Tuning a minibinder against bacterial 3-dehydroquinate dehydratase

The starting design is a 72-residue minibinder whose two helices, joined by a loop, lie against helices and the C-terminal tail of its target, a bacterial 3-dehydroquinate dehydratase. All structures and outcomes here are computed predictions, with no experiment behind them.

Target sequence: MKILVIHGPNLPLLGKVSVATGTRLTLDKLNKTLRREAQVAGVELKIYQFYDEARILKAISRNRNEVSGILICPGALARSAAGLRELLGILKIPVVEVCIEEFPFSVETFEQSVLKDVVVARFMGSGAGPFLMGLNALLKQHYFQNKKNIF

Starting design: SKKEILEELDEILFEILDAMVKSLKKIFKKLAGKELTEEEKEEYIEKAFDIAMGIFKKLRVEVLAEARRQLQ

Co-folded model of the target and the binder:
């Protein structure tokens, strides 16, 4: 199983905003945590960070036939990414949207996301938490999509 | 080759995951002792997966560590 991980704008500043919580969680440390959790579950990750919506669209399109799920933290793009919404609506790939609470205005931006109707789950929380929940949700989606779980 | 052995181990590990999910669903069906709504069925299926996946991750770590020691 291969999952595409997309970090939007300002995610490289995670270390700066996380200091206030008593943690020094950087984007590099977050990605290392995600790779470790994926590795123990037998999952491969492709991780990208872009400020530019067009590059996010290109990365998703280029990987559309290789990945079984998308884990996206759109950050500041959540309210304005109409092109991303359209692309995810065209593709049948399961998508989980996540939000890191440490970023200013993140709760409001996440609540107003234009992606709500094109994702299978949405998680908000501190640090790596919402990403780990999203990874598990995509694993669960993938397992059941291929198994027709009749009780 | 070492690569082929590791790939075969992963296939076996995923078979174990599937067997755990199936067995847990049977256990929850017996414990319920009644007809379940579709919502209740979905809840039990997801619970079975979450338990099985938690065990599978630990099992996989231990098996791969042992495999690396033996293939050294």
């Amino acid at each position: 199983m291969k999952i595409l991980v997309i970090h939007g704008p300002n995610l490289p500043l995670l270390g700066k905003v996380s200091v206030a919580t008593g943690t020094r969680l950087t984007l590099d440390k977050l990605n290392k945590t995600l790779r470790r959790e994926a590795q123990v579950a037998g999952v491969e990750l492709k991780i990208y960070q872009f400020y530019d919506e067009a590059r996010i669209l290109k990365a998703i399109s280029r990987n559309r036939n290789e990945v079984s799920g998308i884990l996206i933290c759109p950050g500041a793009l959540a309210r304005s990414a109409a092109g991303l919404r359209e692309l995810l609506g065209i593709l049948k790939i399961p998508v989980v949207e996540v939000c890191i609470e440490e970023f200013p205005f993140s709760v409001e931006t996440f609540e107003q996301s234009v992606l709500k109707d094109v994702v299978v789950a949405r998680f908000m929380g501190s640090g790596a938490g919402p990403f780990l929940m999203g990874l598990n949700a995509l694993l669960k989606q993938h397992y059941f999509q291929n198994k027709k779980n009749i009780f | 080759s070492k690569k082929e052995i590791l790939e075969e181990l992963d296939e076996i590990l995923f078979e174990i995951l599937d067997a755990m999910v199936k067995s847990l669903k049977k256990i929850f069906k017996k414990l319920a002792g009644k007809e379940l709504t579709e919502e209740e069925k979905e809840e039990y299926i997801e619970k079975a997966f979450d338990i099985a996946m938690g065990i599978f991750k630990k099992l996989r770590v231990e098996v791969l560590a042992e495999a690396r020691r033996q293939l050294q």

The binder's second helix supplies most of the interface. Its Phe49 nestles among target Leu139, Lys140, Tyr143 and Phe144, its Glu46 and Asp50 form salt bridges with target Lys140, and its Lys57, Arg60 and Val61 meet the target stretch from Glu37 to Ala41. From the first helix, Asp18 and Val21 reach target Tyr143. Binder Lys25, Leu36, Lys41 and Ile45 gather around Phe151, the target's last residue.

Each round makes one or more mutations in the best binder so far, called the baseline, and is judged against it.

1. What happens with Arg60→Asn, in the binder's second helix? Result: The variant underperforms the baseline in silico. Arg60 donates a hydrogen bond to the backbone of target Gln39, and asparagine is probably too short to span that gap. The mutant cannot be placed reliably on the target, so its contacts are unknown. Arg60 stays.

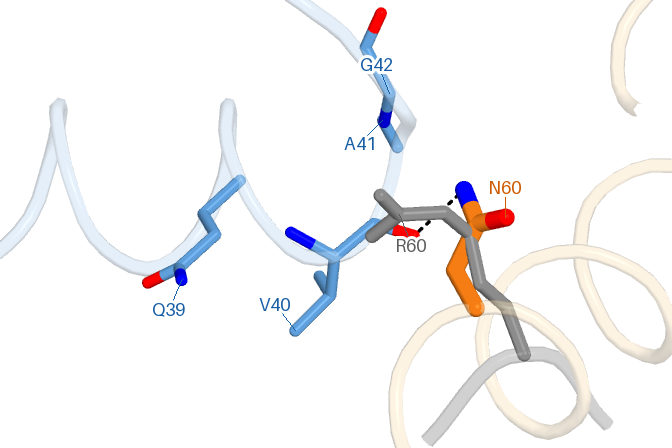
Arg60→Asn, with the old side chain in gray, the new one in orange, and target Gln39, Val40, Ala41 and Gly42 in blue. Each close-up shows one of several predicted models, with close polar atoms joined by dashes; some don't hold up in repeat predictions, and the text doesn't count them.

2. How does Leu36→Phe fare in the loop between the binder's helices? Result: It underperforms in silico and is dropped. Leu36 rests against target Phe151. Two aromatic rings can stack well, but no dependable binding arrangement emerges for this variant, which suggests that a larger, stiffer side chain fits the spot less easily than leucine.

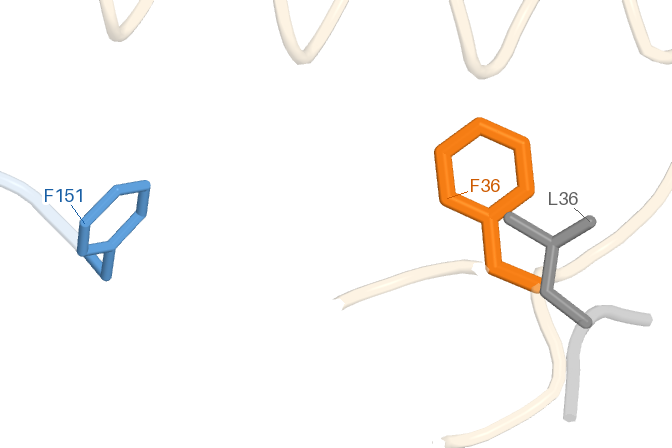
Leu36→Phe beside target Phe151.

3. What does Asp50→Ile do in the middle of the second helix? Result: In silico, the design underperforms, so Asp50 remains. The aspartate hydrogen-bonds to target Asn136 and pairs with the positive charge of target Lys140. Isoleucine can do neither. The mutant's position on the target is uncertain, but leaving those polar groups without their partner is a likely cost.

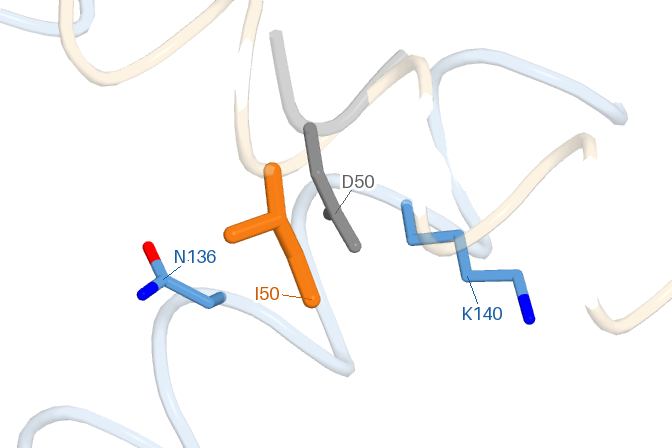
Asp50→Ile with target Asn136 and Lys140.

4. Does Lys41→Arg, early in the second helix, make a difference? Result: The variant runs about level with the baseline in silico. Lys41 lies against target Phe151, whereas arginine keeps the positive charge but only grazes the ring. Close contact from this position appears to matter little, and the baseline keeps its lysine.

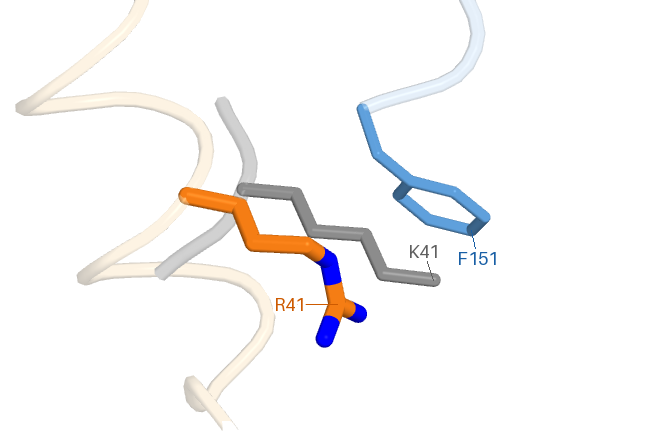
Lys41→Arg next to target Phe151.

5. What follows from Ile45→Gly, a turn further along that helix? Result: This design outperforms the baseline in silico and replaces it. Ile45 presses on target Phe144 and Phe151, while glycine, with no side chain, just brushes Phe144. Elsewhere, binder Asp18 gains contact with target Lys147. Giving up hydrophobic contact and putting glycine in a helix are both usually costly, so one possible reading is that isoleucine crowds the target's tail and its removal lets the partners settle together.

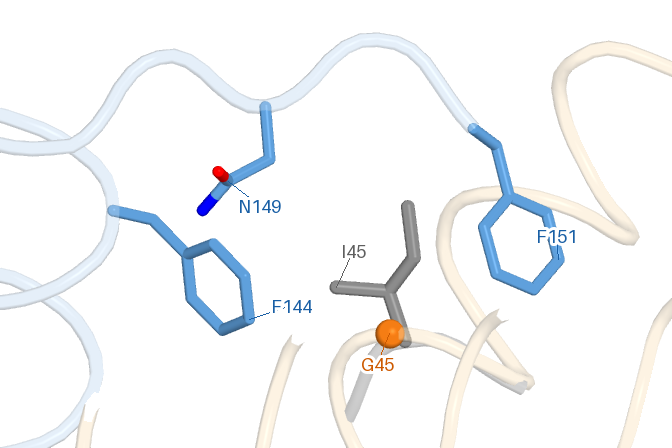
Ile45→Gly among target Phe144, Asn149 and Phe151.

6. How does the new baseline respond to Lys57→Ser, in the second helix? Result: The mutant underperforms by a wide margin in silico. Lys57 does two jobs, as its charged tip forms a salt bridge with target Glu37 and its carbon chain lies over target Val40 and Ala41. Serine, short and neutral, probably fills neither role, and the modelled complex becomes unreliable. Lys57 is retained.

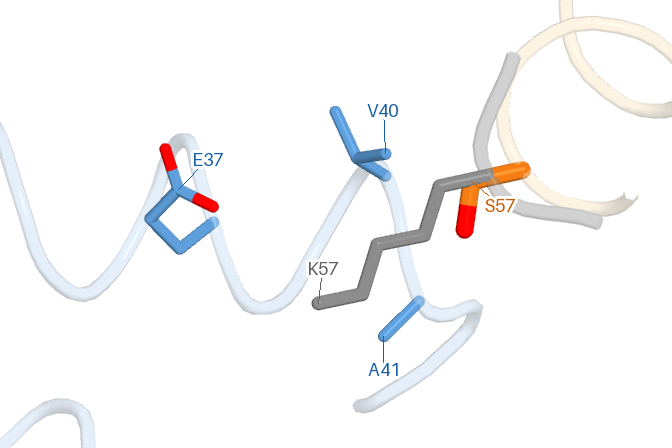
Lys57→Ser facing target Glu37, Val40 and Ala41.

7. What is the effect of Phe14→Asp + Val21→Ala, both in the first helix? Result: The pair underperforms heavily in silico and is discarded. In the baseline, Phe14 covers target Gly42 and Val21 leans on target Tyr143. The mutations trade a ring for a charge and trim the valine, so lost hydrophobic contact is a plausible cause. No trustworthy placement is found, and the cost cannot be divided between the two changes.

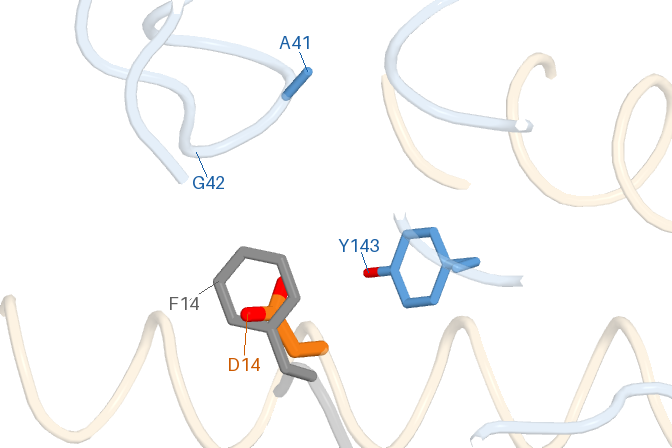
Phe14→Asp near target Ala41, Gly42 and Tyr143.

8. Where does Val21→Leu + Glu46→Ser, one mutation in each helix, leave the design? Result: It greatly underperforms in silico, and the baseline stands. Val21 touches target Tyr143, and Glu46 lies against target Lys140. Leucine adds bulk at the first site, while serine removes length and charge at the second. Without a credible model of the mutant complex, this round alone cannot say whether one change or the combination is responsible.

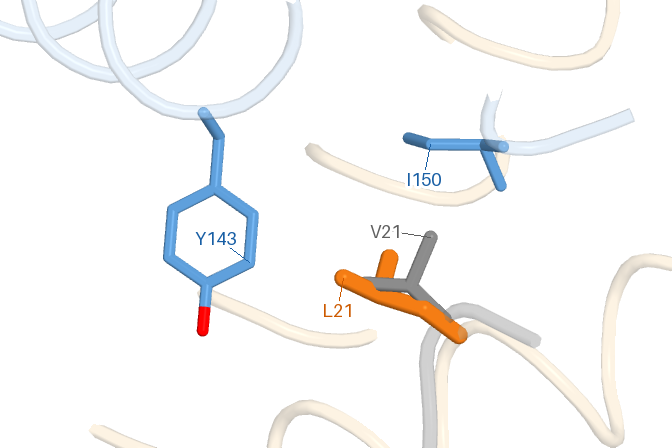
Val21→Leu with target Tyr143 and Ile150.

9. What about Glu46→Ile on its own? Result: The variant underperforms sharply in silico and is set aside. Glutamate offers target Lys140 a polar neighbor, whereas isoleucine is a branched hydrocarbon whose side chain cannot accept a hydrogen bond. Its contacts cannot be established, but the outcome suggests that the target lysine favors polar company here.

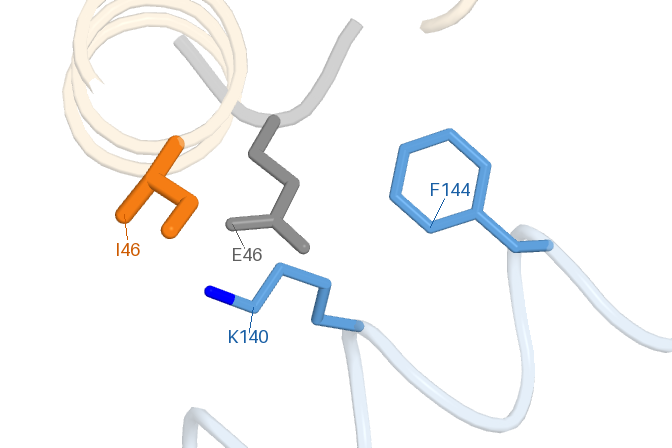
Glu46→Ile alongside target Lys140 and Phe144.

10. How does Tyr44→Ile + Met53→Ile, in the second helix, compare? Result: In silico it roughly matches the baseline, and neither mutation is kept. Tyr44 skims target Phe151, and Ile44 makes no lasting contact. Met53 lightly touches target Ala41, Asn136 and Leu139, of which Ile53 reaches only Asn136. Binder Lys41 also loses its contact with target Phe151. Both mutated positions are loosely engaged to begin with, which may explain the tolerance.

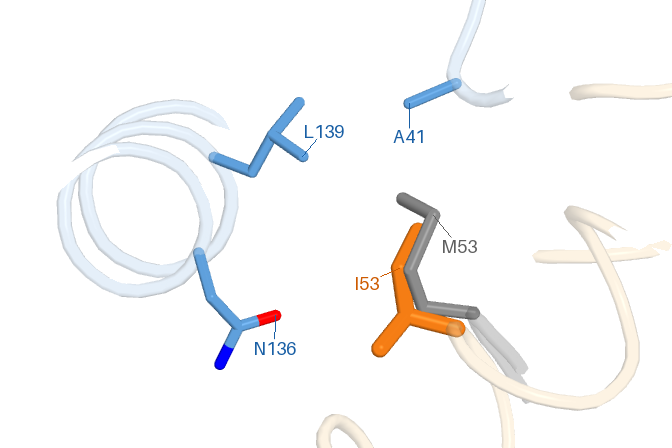
Met53→Ile near target Ala41, Asn136 and Leu139.

11. What comes of Asp18→Ile in the first helix? Result: The design underperforms severely in silico, so Asp18 stays. The aspartate hydrogen-bonds to target Tyr143 and sits against both that residue and target Lys147. Isoleucine offers nothing to a tyrosine hydroxyl or a nearby positive charge, which may be why the prediction settles on no clear way of binding.

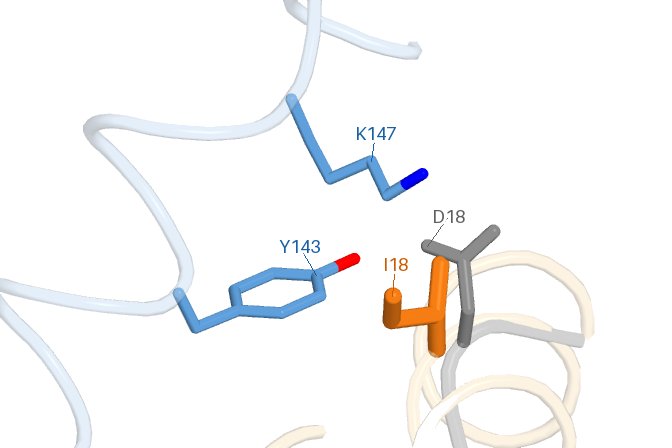
Asp18→Ile beside target Tyr143 and Lys147.

12. How does Arg60→Tyr play out in the second helix? Result: It underperforms the baseline by a large margin in silico. Arg60 hydrogen-bonds to the backbone of target Gln39 and, in this baseline, also rests on target Gly42. Tyrosine can donate a hydrogen bond, but from a rigid ring, and the mutant's placement is doubtful. Taken with the asparagine variant, this points to a need for arginine's flexible reach or its charge. Arg60 is kept.

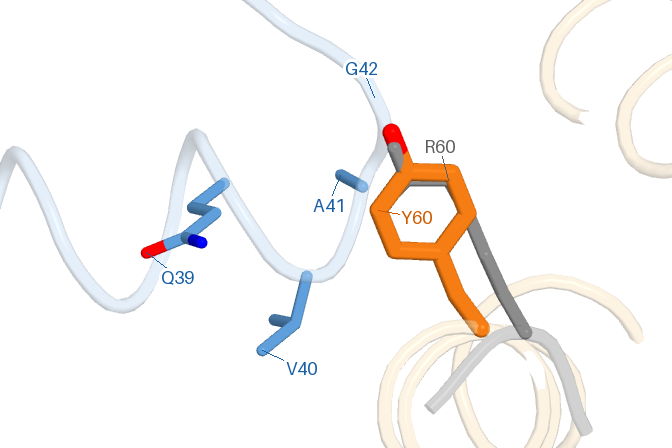
Arg60→Tyr with target Gln39, Val40, Ala41 and Gly42.

13. What does Lys57→Phe bring to the same helix? Result: In silico, this mutant strongly underperforms and is not carried forward. Phenylalanine could in principle cover target Val40 and Ala41 as lysine does, but it cannot form the salt bridge with target Glu37, and no convincing complex is predicted. Since a small polar residue and a large nonpolar one both fare poorly, the position seems to call for a positive charge on a long chain.

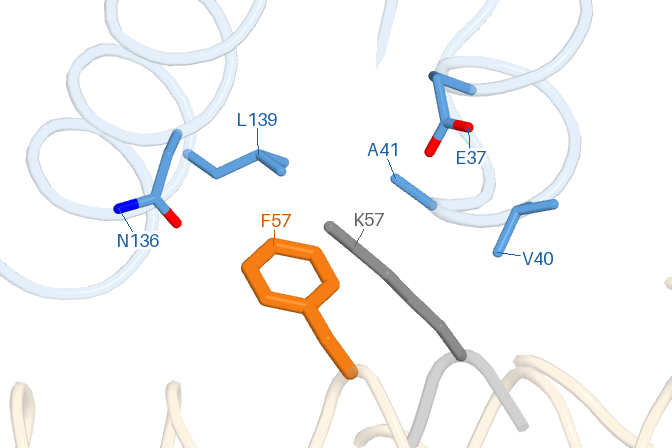
Lys57→Phe among target Glu37, Val40, Ala41, Asn136 and Leu139.

14. What happens with Lys25→Ala, in the first helix? Result: The variant outperforms in silico and becomes the baseline, carrying Gly45 with it. Lys25 contacts target Phe151, whereas alanine fits against both Ile150 and Phe151 of the target. A small, helix-friendly methyl group probably lets this hydrophobic tail lie closer than a long, charged side chain does.

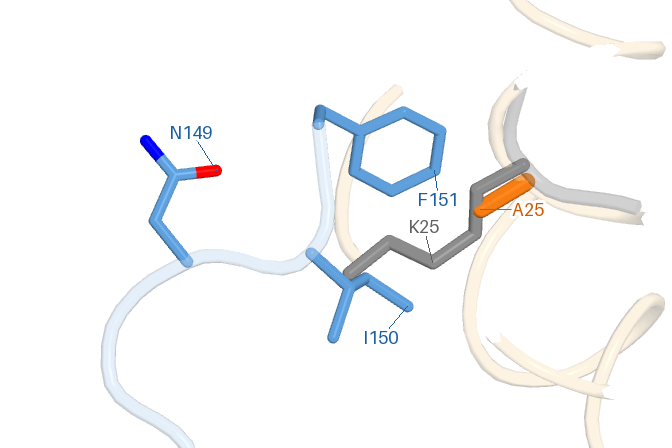
Lys25→Ala next to target Asn149, Ile150 and Phe151.

15. How does Phe14→Tyr affect this baseline? Result: The two designs are about even in silico, and Phe14 stays. Phenylalanine lies on target Gly42, while tyrosine hydrogen-bonds to the backbone of target Ala41 and Gly42. Meanwhile target Ala41 gains contact with binder Arg60 and loses it with binder Phe56. The gains and losses may cancel, and a new hydrogen bond often adds little when it merely replaces one made with water.

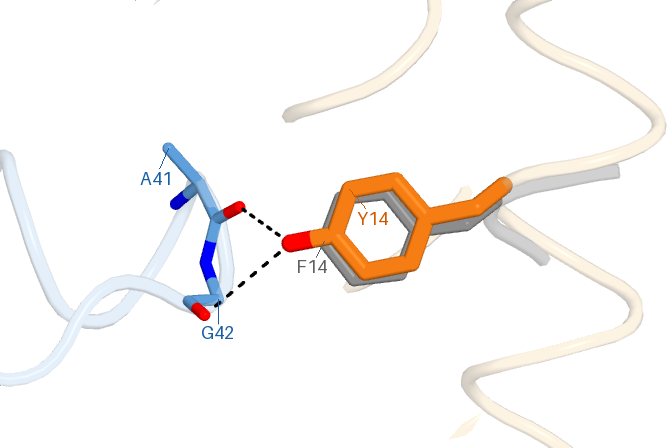
Phe14→Tyr facing target Ala41 and Gly42.

16. What is the outcome of Phe56→Leu, in the second helix? Result: Leucine underperforms phenylalanine in silico and is not adopted. Phe56 sits against target Ala41, but Leu56 has no consistent contact with the target. Binder Phe14 also shifts from target Gly42 to target Tyr143. The larger ring seems to be needed to reach Ala41, and it may help hold Phe14 in place.

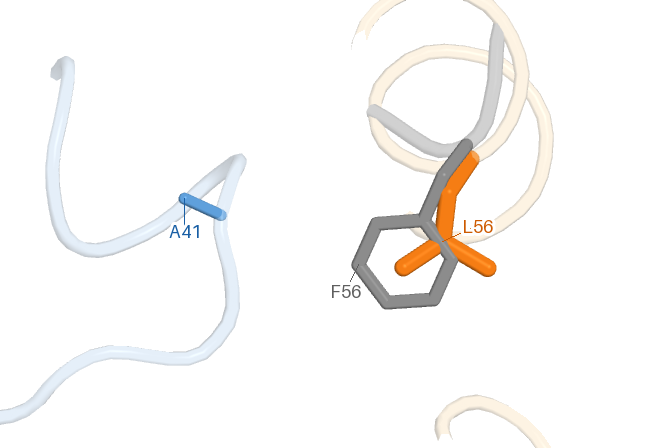
Phe56→Leu near target Ala41.

17. How does Asp18→Leu + Gly45→Tyr fare across the two helices? Result: The combination underperforms drastically in silico, leaving the baseline unchanged. Asp18 now has a salt bridge to target Lys147 as well as its hydrogen bond to target Tyr143, and leucine can form neither. Gly45 lies just within reach of target Phe144, Ile150 and Phe151, where tyrosine may be too bulky. Both explanations agree with earlier rounds, but the mutant yields no reliable structure and neither change is isolated.

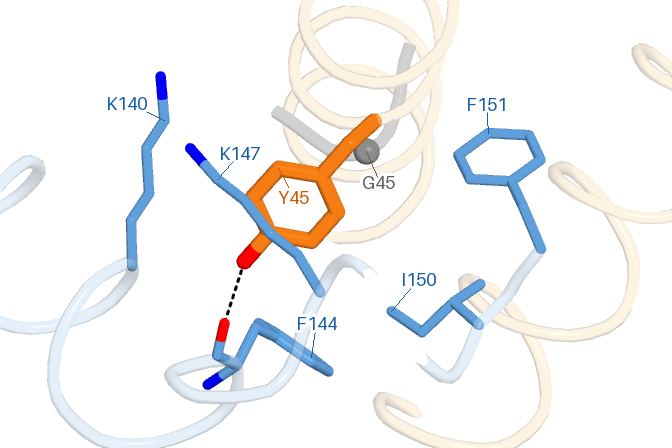
Gly45→Tyr among target Lys140, Phe144, Lys147, Ile150 and Phe151.

18. What does Glu42→Lys + Glu46→Ser do in the second helix? Result: The pair outperforms the baseline in silico, and both mutations are kept. Position 42 has no persistent target contact before or after. At position 46, a salt bridge to target Lys140 gives way to a hydrogen bond, with serine still lying against the lysine. Binder Lys22 also ends up near target Lys147, a normally unfavorable meeting of like charges. These contacts do not readily explain the gain, and neither mutation can be credited alone. Serine's acceptance here does hint that Leu21 is the difficulty in round 8, although the baselines differ.

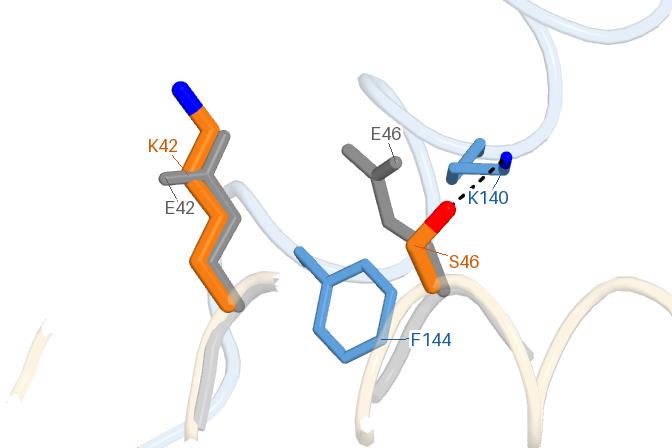
Glu42→Lys + Glu46→Ser with target Lys140 and Phe144.

The best design overall is the one from round 18, which carries Lys25→Ala + Glu42→Lys + Ile45→Gly + Glu46→Ser. It far outperforms the starting design in silico, and its interface is predicted with confidence.

Final design: SKKEILEELDEILFEILDAMVKSLAKIFKKLAGKELTEEEKKEYGSKAFDIAMGIFKKLRVEVLAEARRQLQ

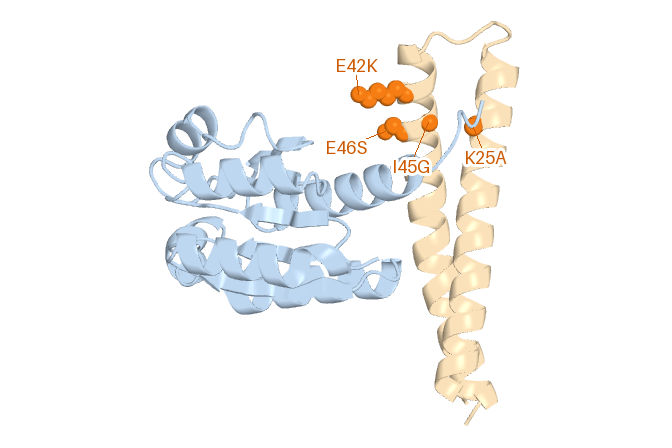
The whole final complex, with the target in pale blue, the binder in pale orange and the side chains that differ from the start as orange spheres.

What does this target want from a binder? The predictions favor a hydrophobic center flanked by well-matched polar groups. Binder Phe49 occupies that center, against target Leu139, Lys140, Tyr143 and Phe144, though no round varies it. Around it they favor aspartate at 18 for target Tyr143 and Lys147, aspartate at 50 for target Asn136 and Lys140, lysine at 57 for target Glu37, and arginine at 60 for the backbone of target Gln39. Position 46 appears to need a polar partner for target Lys140, and serine serves when accompanied by Lys42.

Along the target's hydrophobic tail, the predictions favor small binder residues, alanine at 25 and glycine at 45, with leucine at 36 against target Phe151. Near target Ala41 and Gly42 they favor aromatic rings, phenylalanine at 56 and either phenylalanine or tyrosine at 14. Valine is the safest choice at 21, although its replacements appear only in paired mutations, and positions 41, 44 and 53 tolerate the changes tried. The predictions argue against hydrophobic replacements at binder positions 18, 46 and 50, short or aromatic ones at 57 and 60, and bulky side chains at 25 and 45, where the target's tail seems to need room.